The target is endoribonuclease YbeY from Sphingomonadaceae.

Target sequence: MIDVAVTIDPCWEGEGDWQTSLTKAVEATLDASPFRFWLTLPATAEVAIQLTDDREVQLLNATWRGKDRPTNVLSFPQLEREEVMNGAPMPLVETLFGDIVLAWETCAREASEKSVSIRAHAIHLVVHGTLHLLGYDHQTEQDAEAMEGLEKQVMESLGFADPYTLEGAN

Starting nanobody, numbered sequentially along the chain: QVQLQESGGGLVQAGGSLRLSCVASGRIGEIYNSVWFRQAPGKERKFVAAIFDGEILYAESVKGRFTISRDNAKNTVHLQMNSLKPEDTAVYYCHSSFRGTREGYWGKGTQVTVSS

A model of the two together, with the target as the first chain:
């Protein structure tokens, strides 16, 4: 069972229901991974999502990554990949996968540049961030290909175009 | 109704081998994602191995000794366990999911006992 806690700053509120859309995005990401067994465990896994702005993300990026500038998304895993693989240690024990934080201004600019909706872009970034919480990375070409392959699969299952090829947009 | 049944467990001497099978029945479609877990008495359930679309993963404690494979024609996942150690003693569970559905299913488990 997955519990997705979404905190929404005012700049995001004009774009419809985020709680439902981002919950579905996290669930679909797990569903497409070897970790889908979490969806059927009696225990709860948590993902915290913060839809905020460049200023907040810049502060977090400086504090935790040593980079004093905004970025589109930050992910803060609480578990090593092996811990995610082990599943919940006990029934009813809540497990925190971590936090995903999105920056409005950067995300809005990128969505415009890619000719996609802010909603499609944000959902893709949450899928990407969820994979990081599950221990995926893109440090090698092989790892990047595996991660991007899952992202494409998840986005298609949610009814969105492939985020790495802008079909029909151009 | 989908059901998973593990088999191939038993008593074996240290250094021996066993081959576990997880057979799915009542299924339409092919196995998409399968994971083996084990649970020793009084311990937490632990990941052993996974096979999914394009990728195989192993727990560090079994890497090089265990091999996961699947036979989609028979809706079966196998776990070949070589060079068994007393610490491999556990109930082994499979979890499988199938293409075309988001549901996953758990088997009831099979006992593996490795004597020293």
């Amino acid at each position: 069972m997955i519990d997705v806690a979404v905190t929404i700053d005012p700049c995001w509120e004009g774009e419809g229901d985020w709680q439902t859309s981002l919950t579905k995005a996290v669930e679909a990401t797990l569903d497409a991974s070897p970790f889908r067994f979490w969806l059927t465990l009696p225990a709860t896994a948590e993902v915290a999502i913060q839809l905020t702005d460049d200023r907040e993300v810049q502060l977090l990026n400086a504090t935790w990554r040593g980079k004093d500038r905004p970025t589109n998304v930050l992910s803060f895993p609480q578990l090593e990949r092996e811990e995610v693989m082990n599943g919940a240690p006990m029934p009813l024990v809540e497990t925190l996968f971590g936090d995903i934080v999105l920056a409005w201004e950067t995300c809005a600019r990128e969505a415009s540049e890619k000719s996609v909706s802010i909603r499609a872009h944000a959902i893709h970034l949450v899928v990407h961030g969820t994979l990081h919480l599950l221990g995926y990375d893109h440090q090698t070409e092989q790892d990047a290909e595996a991660m991007e392959g899952l992202e494409k699969q998840v986005m298609e299952s949610l009814g969105f175009a492939d985020p790495y090829t802008l079909e029909g947009a151009n | 109704q989908v059901q998973l049944q593990e088999s191939g467990g038993g008593l074996v001497q240290a250094g021996g081998s066993l081959r576990l099978s997880c057979v799915a029945s009542g299924r339409i479609g092919e196995i998409y994602n399968s994971v083996w877990f084990r649970q020793a008495p009084g311990k937490e359930r632990k990941f052993v191995a996974a096979i999914f679309d394009g990728e195989i993963l192993y727990a560090e404690s079994v890497k090089g000794r265990f091999t996961i494979s699947r036979d989609n024609a028979k809706n079966t996942v196998h776990l070949q366990m070589n060079s068994l150690k007393p610490e491999d003693t556990a109930v082994y569970y499979c979890h499988s999911s199938f293409r075309g559905t988001r549901e996953g299913y758990w088997g009831k488990g099979t006992q593996v006992t490795v004597s020293s």

All structures and binding effects here are model predictions, so experiments might show something different.

Problem: With histidine in place of Val35, valine in place of Phe52 and glutamate in place of Leu57, does the nanobody bind YbeY more tightly?

Solution: No; predicted binding is weaker. Neither the start nor this CDR1 and CDR2 variant docks reliably, so contacts cannot say why. The start remains the running best.

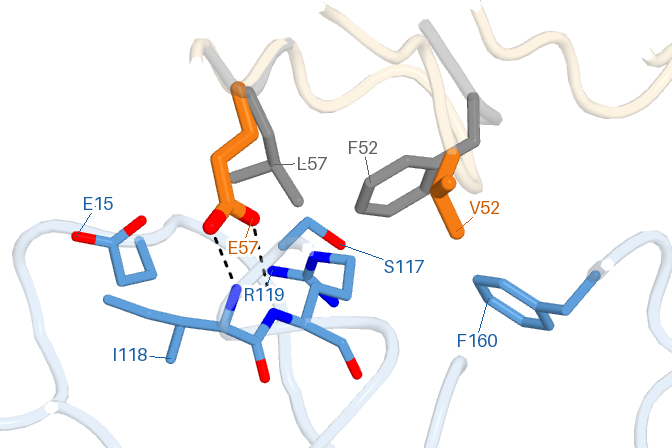
Binder Glu57 and Val52 near target Glu15, Arg119 and Phe160, with the old binder overlaid on the new pose (old side chains gray, new orange, target blue). Dashes in these pictures mark polar contacts in a single prediction; the text goes by what most predictions agree on, which may be fewer bonds.

Problem: How does alanine in place of the binder's Leu57 affect recognition of the target?

Solution: Predicted recognition suffers. Trimming this CDR2 side chain may remove useful hydrophobic surface, though there is still no dependable pose to check.

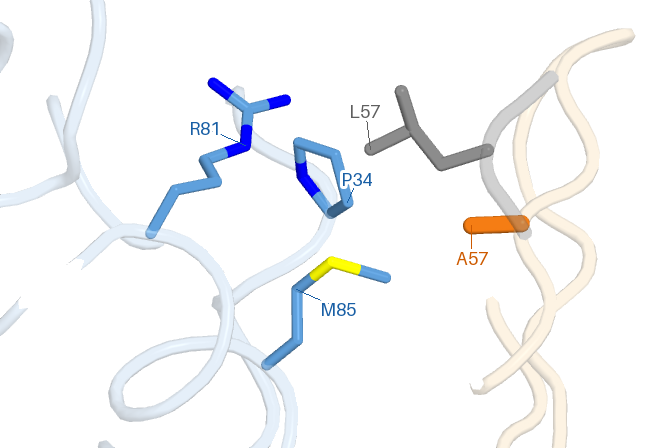
Alanine in place of Leu57, with target Pro34, Arg81 and Met85.

Problem: Would you expect lysine in place of Leu57 and glycine in place of Arg102 to loosen the binder's hold?

Solution: Yes, the modelled hold loosens. The binder's placement remains uncertain, and the effects of the CDR2 and CDR3 mutations cannot be separated.

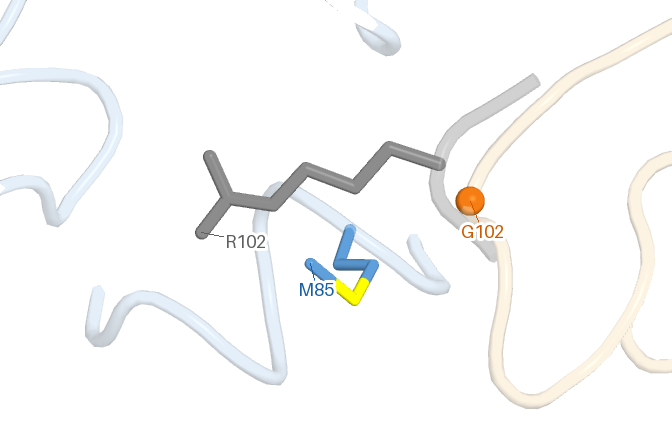
Glycine in place of Arg102, with target Met85 and the old binder overlaid on the new pose.

Problem: Does a binder with glycine in place of Ser97 and serine in place of Thr101 bind more tightly than the running best?

Solution: Yes, predicted binding is far tighter, and both CDR3 mutations carry forward. A well-defined pose emerges, with Gly97 grazing target Arg36 and the backbone of Ser101 hydrogen-bonding to it. Smaller side chains may let the loop settle around the arginine, but neither mutation can claim the gain alone.

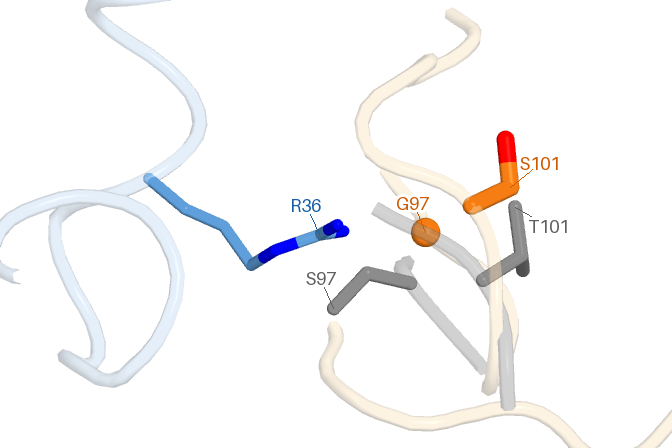
Glycine and serine in place of Ser97 and Thr101, with target Arg36.

Problem: What does histidine in place of the binder's Phe52 do to recognition?

Solution: Predicted recognition improves greatly, giving a new running best. In CDR2, phenylalanine rests against target Ala32, Ser33 and Pro34. Histidine keeps that packing and hydrogen-bonds to the backbone of Ala32 and Ser33, while binder Asn33 gains a hydrogen bond to the backbone of target Pro34. A ring with polar nitrogens apparently suits this exposed main chain.

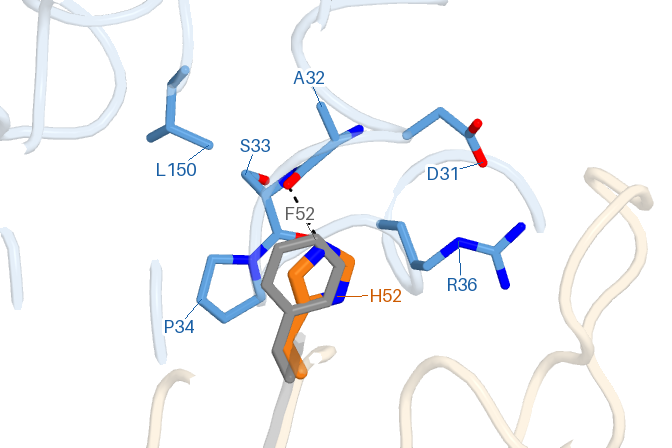
Histidine in place of Phe52, with target Asp31, Ala32, Ser33 and Pro34.

Problem: Would leucine in place of Tyr32, glutamate in place of Asn33 and lysine in place of Tyr58 loosen the binder's hold?

Solution: No, the computed hold tightens, and all three join the running best. In CDR1, Leu32 still leans on target Arg36 but lacks tyrosine's hydrogen bond to target Gln153. Position 33 keeps touching Arg36, adds packing against target Pro34, and moves its hydrogen bond from that proline's backbone to that of target Phe37. Lys58 in CDR2, like the tyrosine, only brushes target Met85.

The framework shifts too: binder Phe37 and Arg45 meet target Pro89, and binder Phe47 meets target Phe37. Packing against target Asn86 is lost, as is binder His52's hydrogen bond to target Ala32. The gain belongs to the whole set.

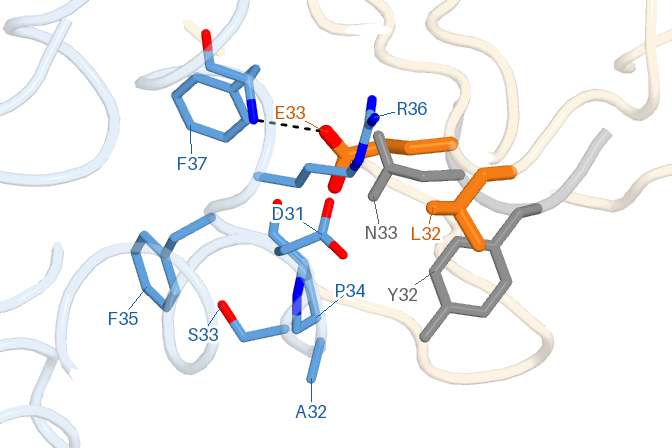
Leucine and glutamate in place of Tyr32 and Asn33, with target Pro34, Arg36 and Phe37.

Problem: Does aspartate in place of Arg102 make the nanobody bind more tightly?

Solution: No; predicted binding is far weaker. The CDR3 arginine forms a salt bridge with target Glu27 and lies against Leu39, whereas aspartate merely skims target Thr40. Binder Glu33 gains a salt bridge to target Arg36 but loses its contacts with Pro34 and Phe37. Position 102 probably needs reach and positive charge.

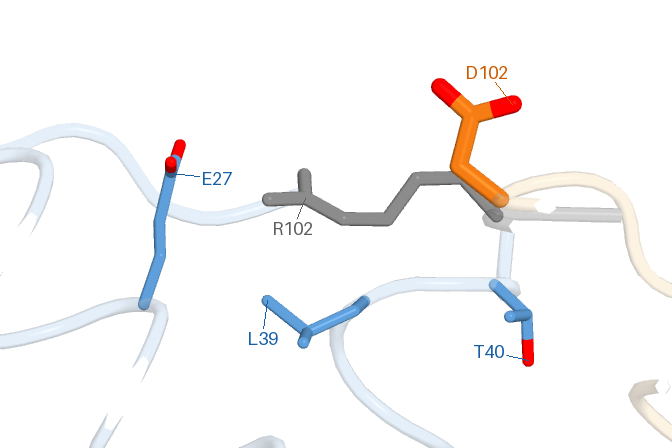
Aspartate in place of Arg102, with target Glu27, Leu39 and Thr40.

Problem: How does recognition respond to lysine in place of the binder's Gly97?

Solution: It suffers badly in the model. Glycine sits just within reach of target Arg36, and with lysine the binder no longer finds a definite pose. A long, positive side chain may both crowd and repel the arginine.

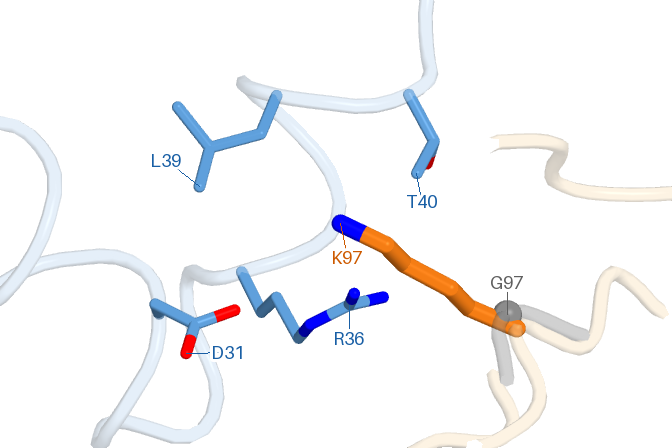
Lysine in place of Gly97, overlaid on the earlier pose with target Asp31, Arg36 and Thr40.

Problem: Would you expect serine in place of His95 to loosen the binder's hold?

Solution: Yes, the predicted hold loosens greatly. At the base of CDR3, histidine hydrogen-bonds to target Thr40 and touches Leu41. Serine, presumably too short, keeps neither contact, and framework packing around target Phe37 and Pro89 rearranges.

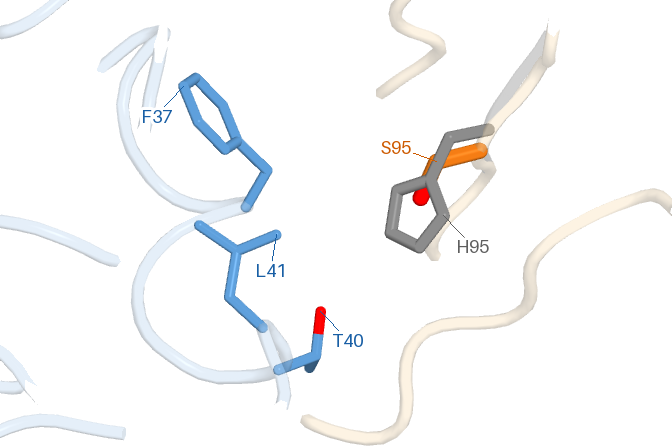
Serine in place of His95, with target Phe37, Thr40 and Leu41.

Problem: With phenylalanine in place of both Leu32 and Leu57, does the nanobody bind more tightly than the running best?

Solution: No; computed binding is much weaker. Leu32 contacts target Arg36, and Leu57 nestles among target Pro34, Phe35, Arg81 and Met85. With the rings, the pose becomes uncertain, suggesting that at least one site cannot take the bulk.

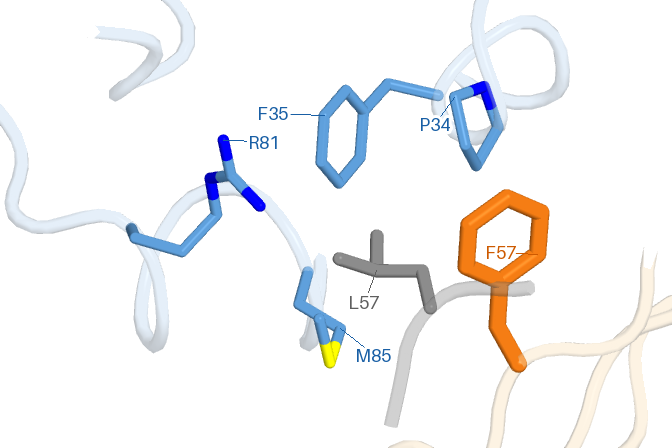
Phenylalanine in place of Leu57, with target Pro34, Phe35, Arg81 and Met85.

Problem: How well does the binder recognise YbeY with leucine in place of Ala50, tyrosine in place of Leu57 and alanine in place of Ser101?

Solution: Predicted recognition is far poorer, and no reliable pose remains. Ala50 and Leu57 in CDR2 both border target Pro34, so enlarging them may crowd it. Ser101 bonds to target Arg36 through its backbone, which alanine could also do, but no mutation is isolated here.

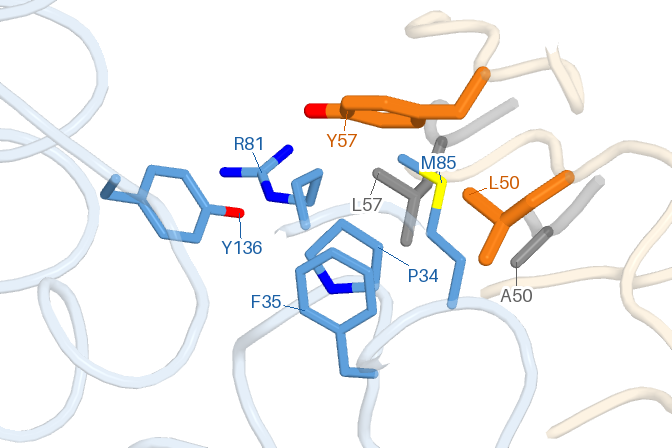
Leucine and tyrosine in place of Ala50 and Leu57, with target Pro34, Phe35 and Met85.

Problem: Would tyrosine in place of Leu32, aspartate in place of Gly97 and alanine in place of Gly104 loosen the binder's hold?

Solution: Yes, the modelled hold loosens. Tyr32 keeps the packing against target Arg36, Asp97 adds a salt bridge to it, and Ala104 in CDR3 makes fuller contact with target Thr40. However, binder His95 loses its hydrogen bond to Thr40, and binder Arg45 leaves target Pro89. The glycines may allow a loop shape worth more than the added contacts.

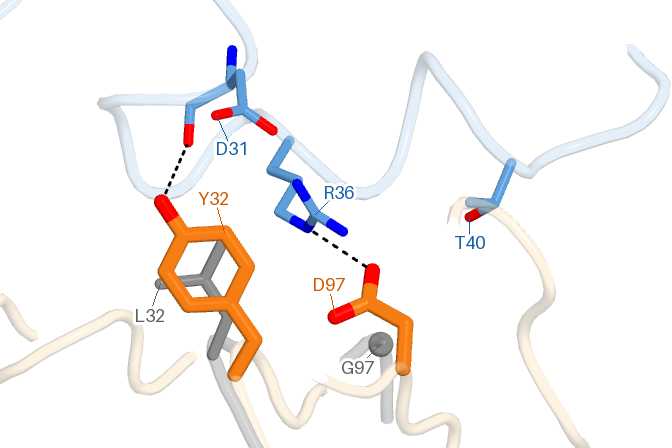
Tyrosine and aspartate in place of Leu32 and Gly97, with target Asp31, Arg36 and Thr40.

Problem: Does valine in place of the binder's Leu57 give tighter binding?

Solution: No; predicted binding is far weaker. Valine still touches target Pro34 and Met85 but no longer reaches Phe35 or Arg81. Together with the alanine round, this suggests that hydrophobicity needs leucine's length to pay off here.

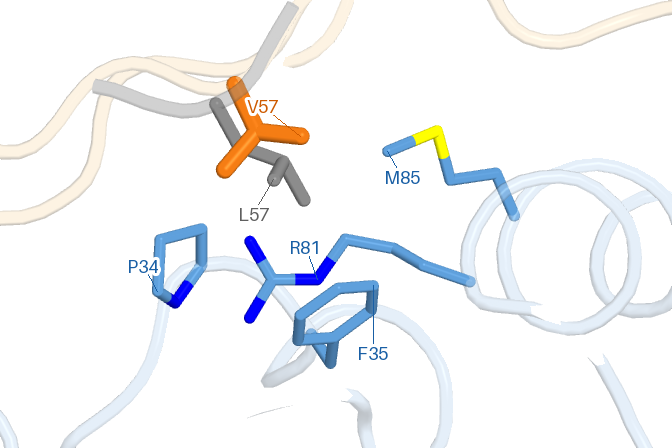
Valine in place of Leu57, with target Pro34, Phe35, Arg81 and Met85.

Problem: What happens to recognition when the binder has glycine in place of Glu55 and valine in place of His95?

Solution: Computed recognition suffers greatly, and the pose becomes unreliable. Glu55 in CDR2 lies against target Pro34 and hydrogen-bonds to Tyr136, while His95 engages target Thr40 and Leu41. Neither replacement has a side chain that can hydrogen-bond, though losing histidine alone might explain the drop.

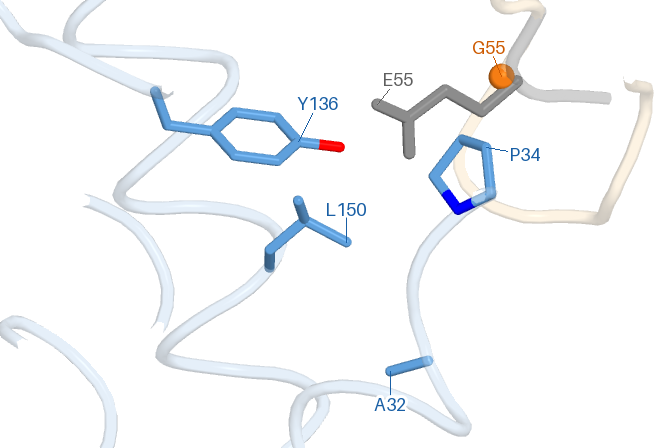
Glycine in place of Glu55, overlaid on the earlier pose with target Pro34 and Tyr136.

Problem: Would you expect leucine in place of both Glu33 and Ala50 to loosen the binder's hold?

Solution: Yes, the predicted hold loosens sharply. Both leucines press against target Pro34, and Leu33 also touches Arg36 and Phe37, but glutamate's hydrogen bond to the target backbone disappears. Binder Val35 loses target Phe37, and framework contacts around target Pro89 shift. The added hydrophobic contact apparently cannot repay these losses.

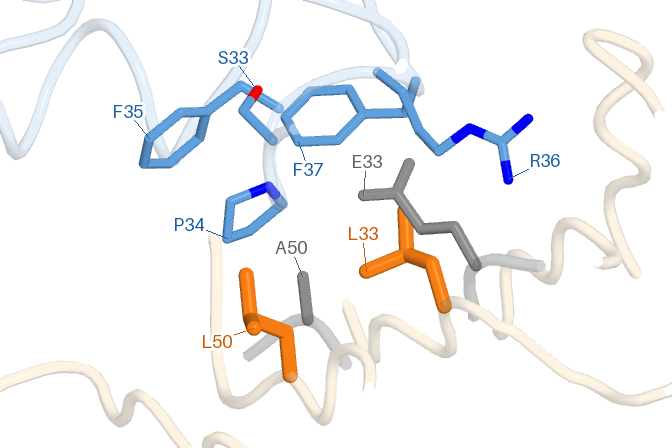
Leucines in place of Glu33 and Ala50, with target Pro34, Arg36 and Phe37.

The best design overall comes from the sixth round and is predicted to bind far better than the start. It carries Leu32, Glu33, His52, Lys58, Gly97 and Ser101.

Final sequence: QVQLQESGGGLVQAGGSLRLSCVASGRIGEILESVWFRQAPGKERKFVAAIHDGEILKAESVKGRFTISRDNAKNTVHLQMNSLKPEDTAVYYCHSGFRGSREGYWGKGTQVTVSS

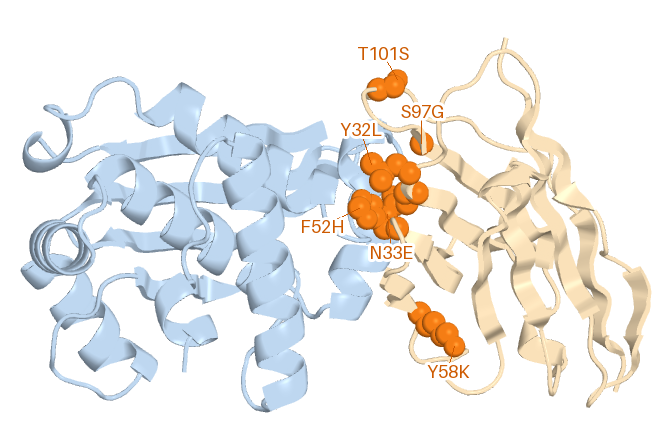
The final complex, with the target pale blue, the binder pale orange and the mutated side chains as orange spheres.

The predictions favor a binder that surrounds the target's stretch from Asp31 to Leu41. They prefer hydrogen-bonding side chains facing its backbone, most clearly histidine at binder position 52 and probably glutamate at 33. In CDR3, they favor His95 against target Thr40 and Leu41, Arg102 against target Glu27, and the small pair Gly97 and Ser101 beside target Arg36. In CDR2, Leu57 fills the patch between target Pro34, Phe35, Arg81 and Met85, and Glu55 reaches target Tyr136. Framework Phe37 and Phe47 add hydrophobic packing.

The predictions disfavor shortening binder positions 57 or 95, reversing the charge at 102, or placing lysine at 97. Combinations that add bulk at 50 or 57 also fare poorly, as do those that gain new contacts at the cost of the hydrogen bonds made by Glu33 or His95.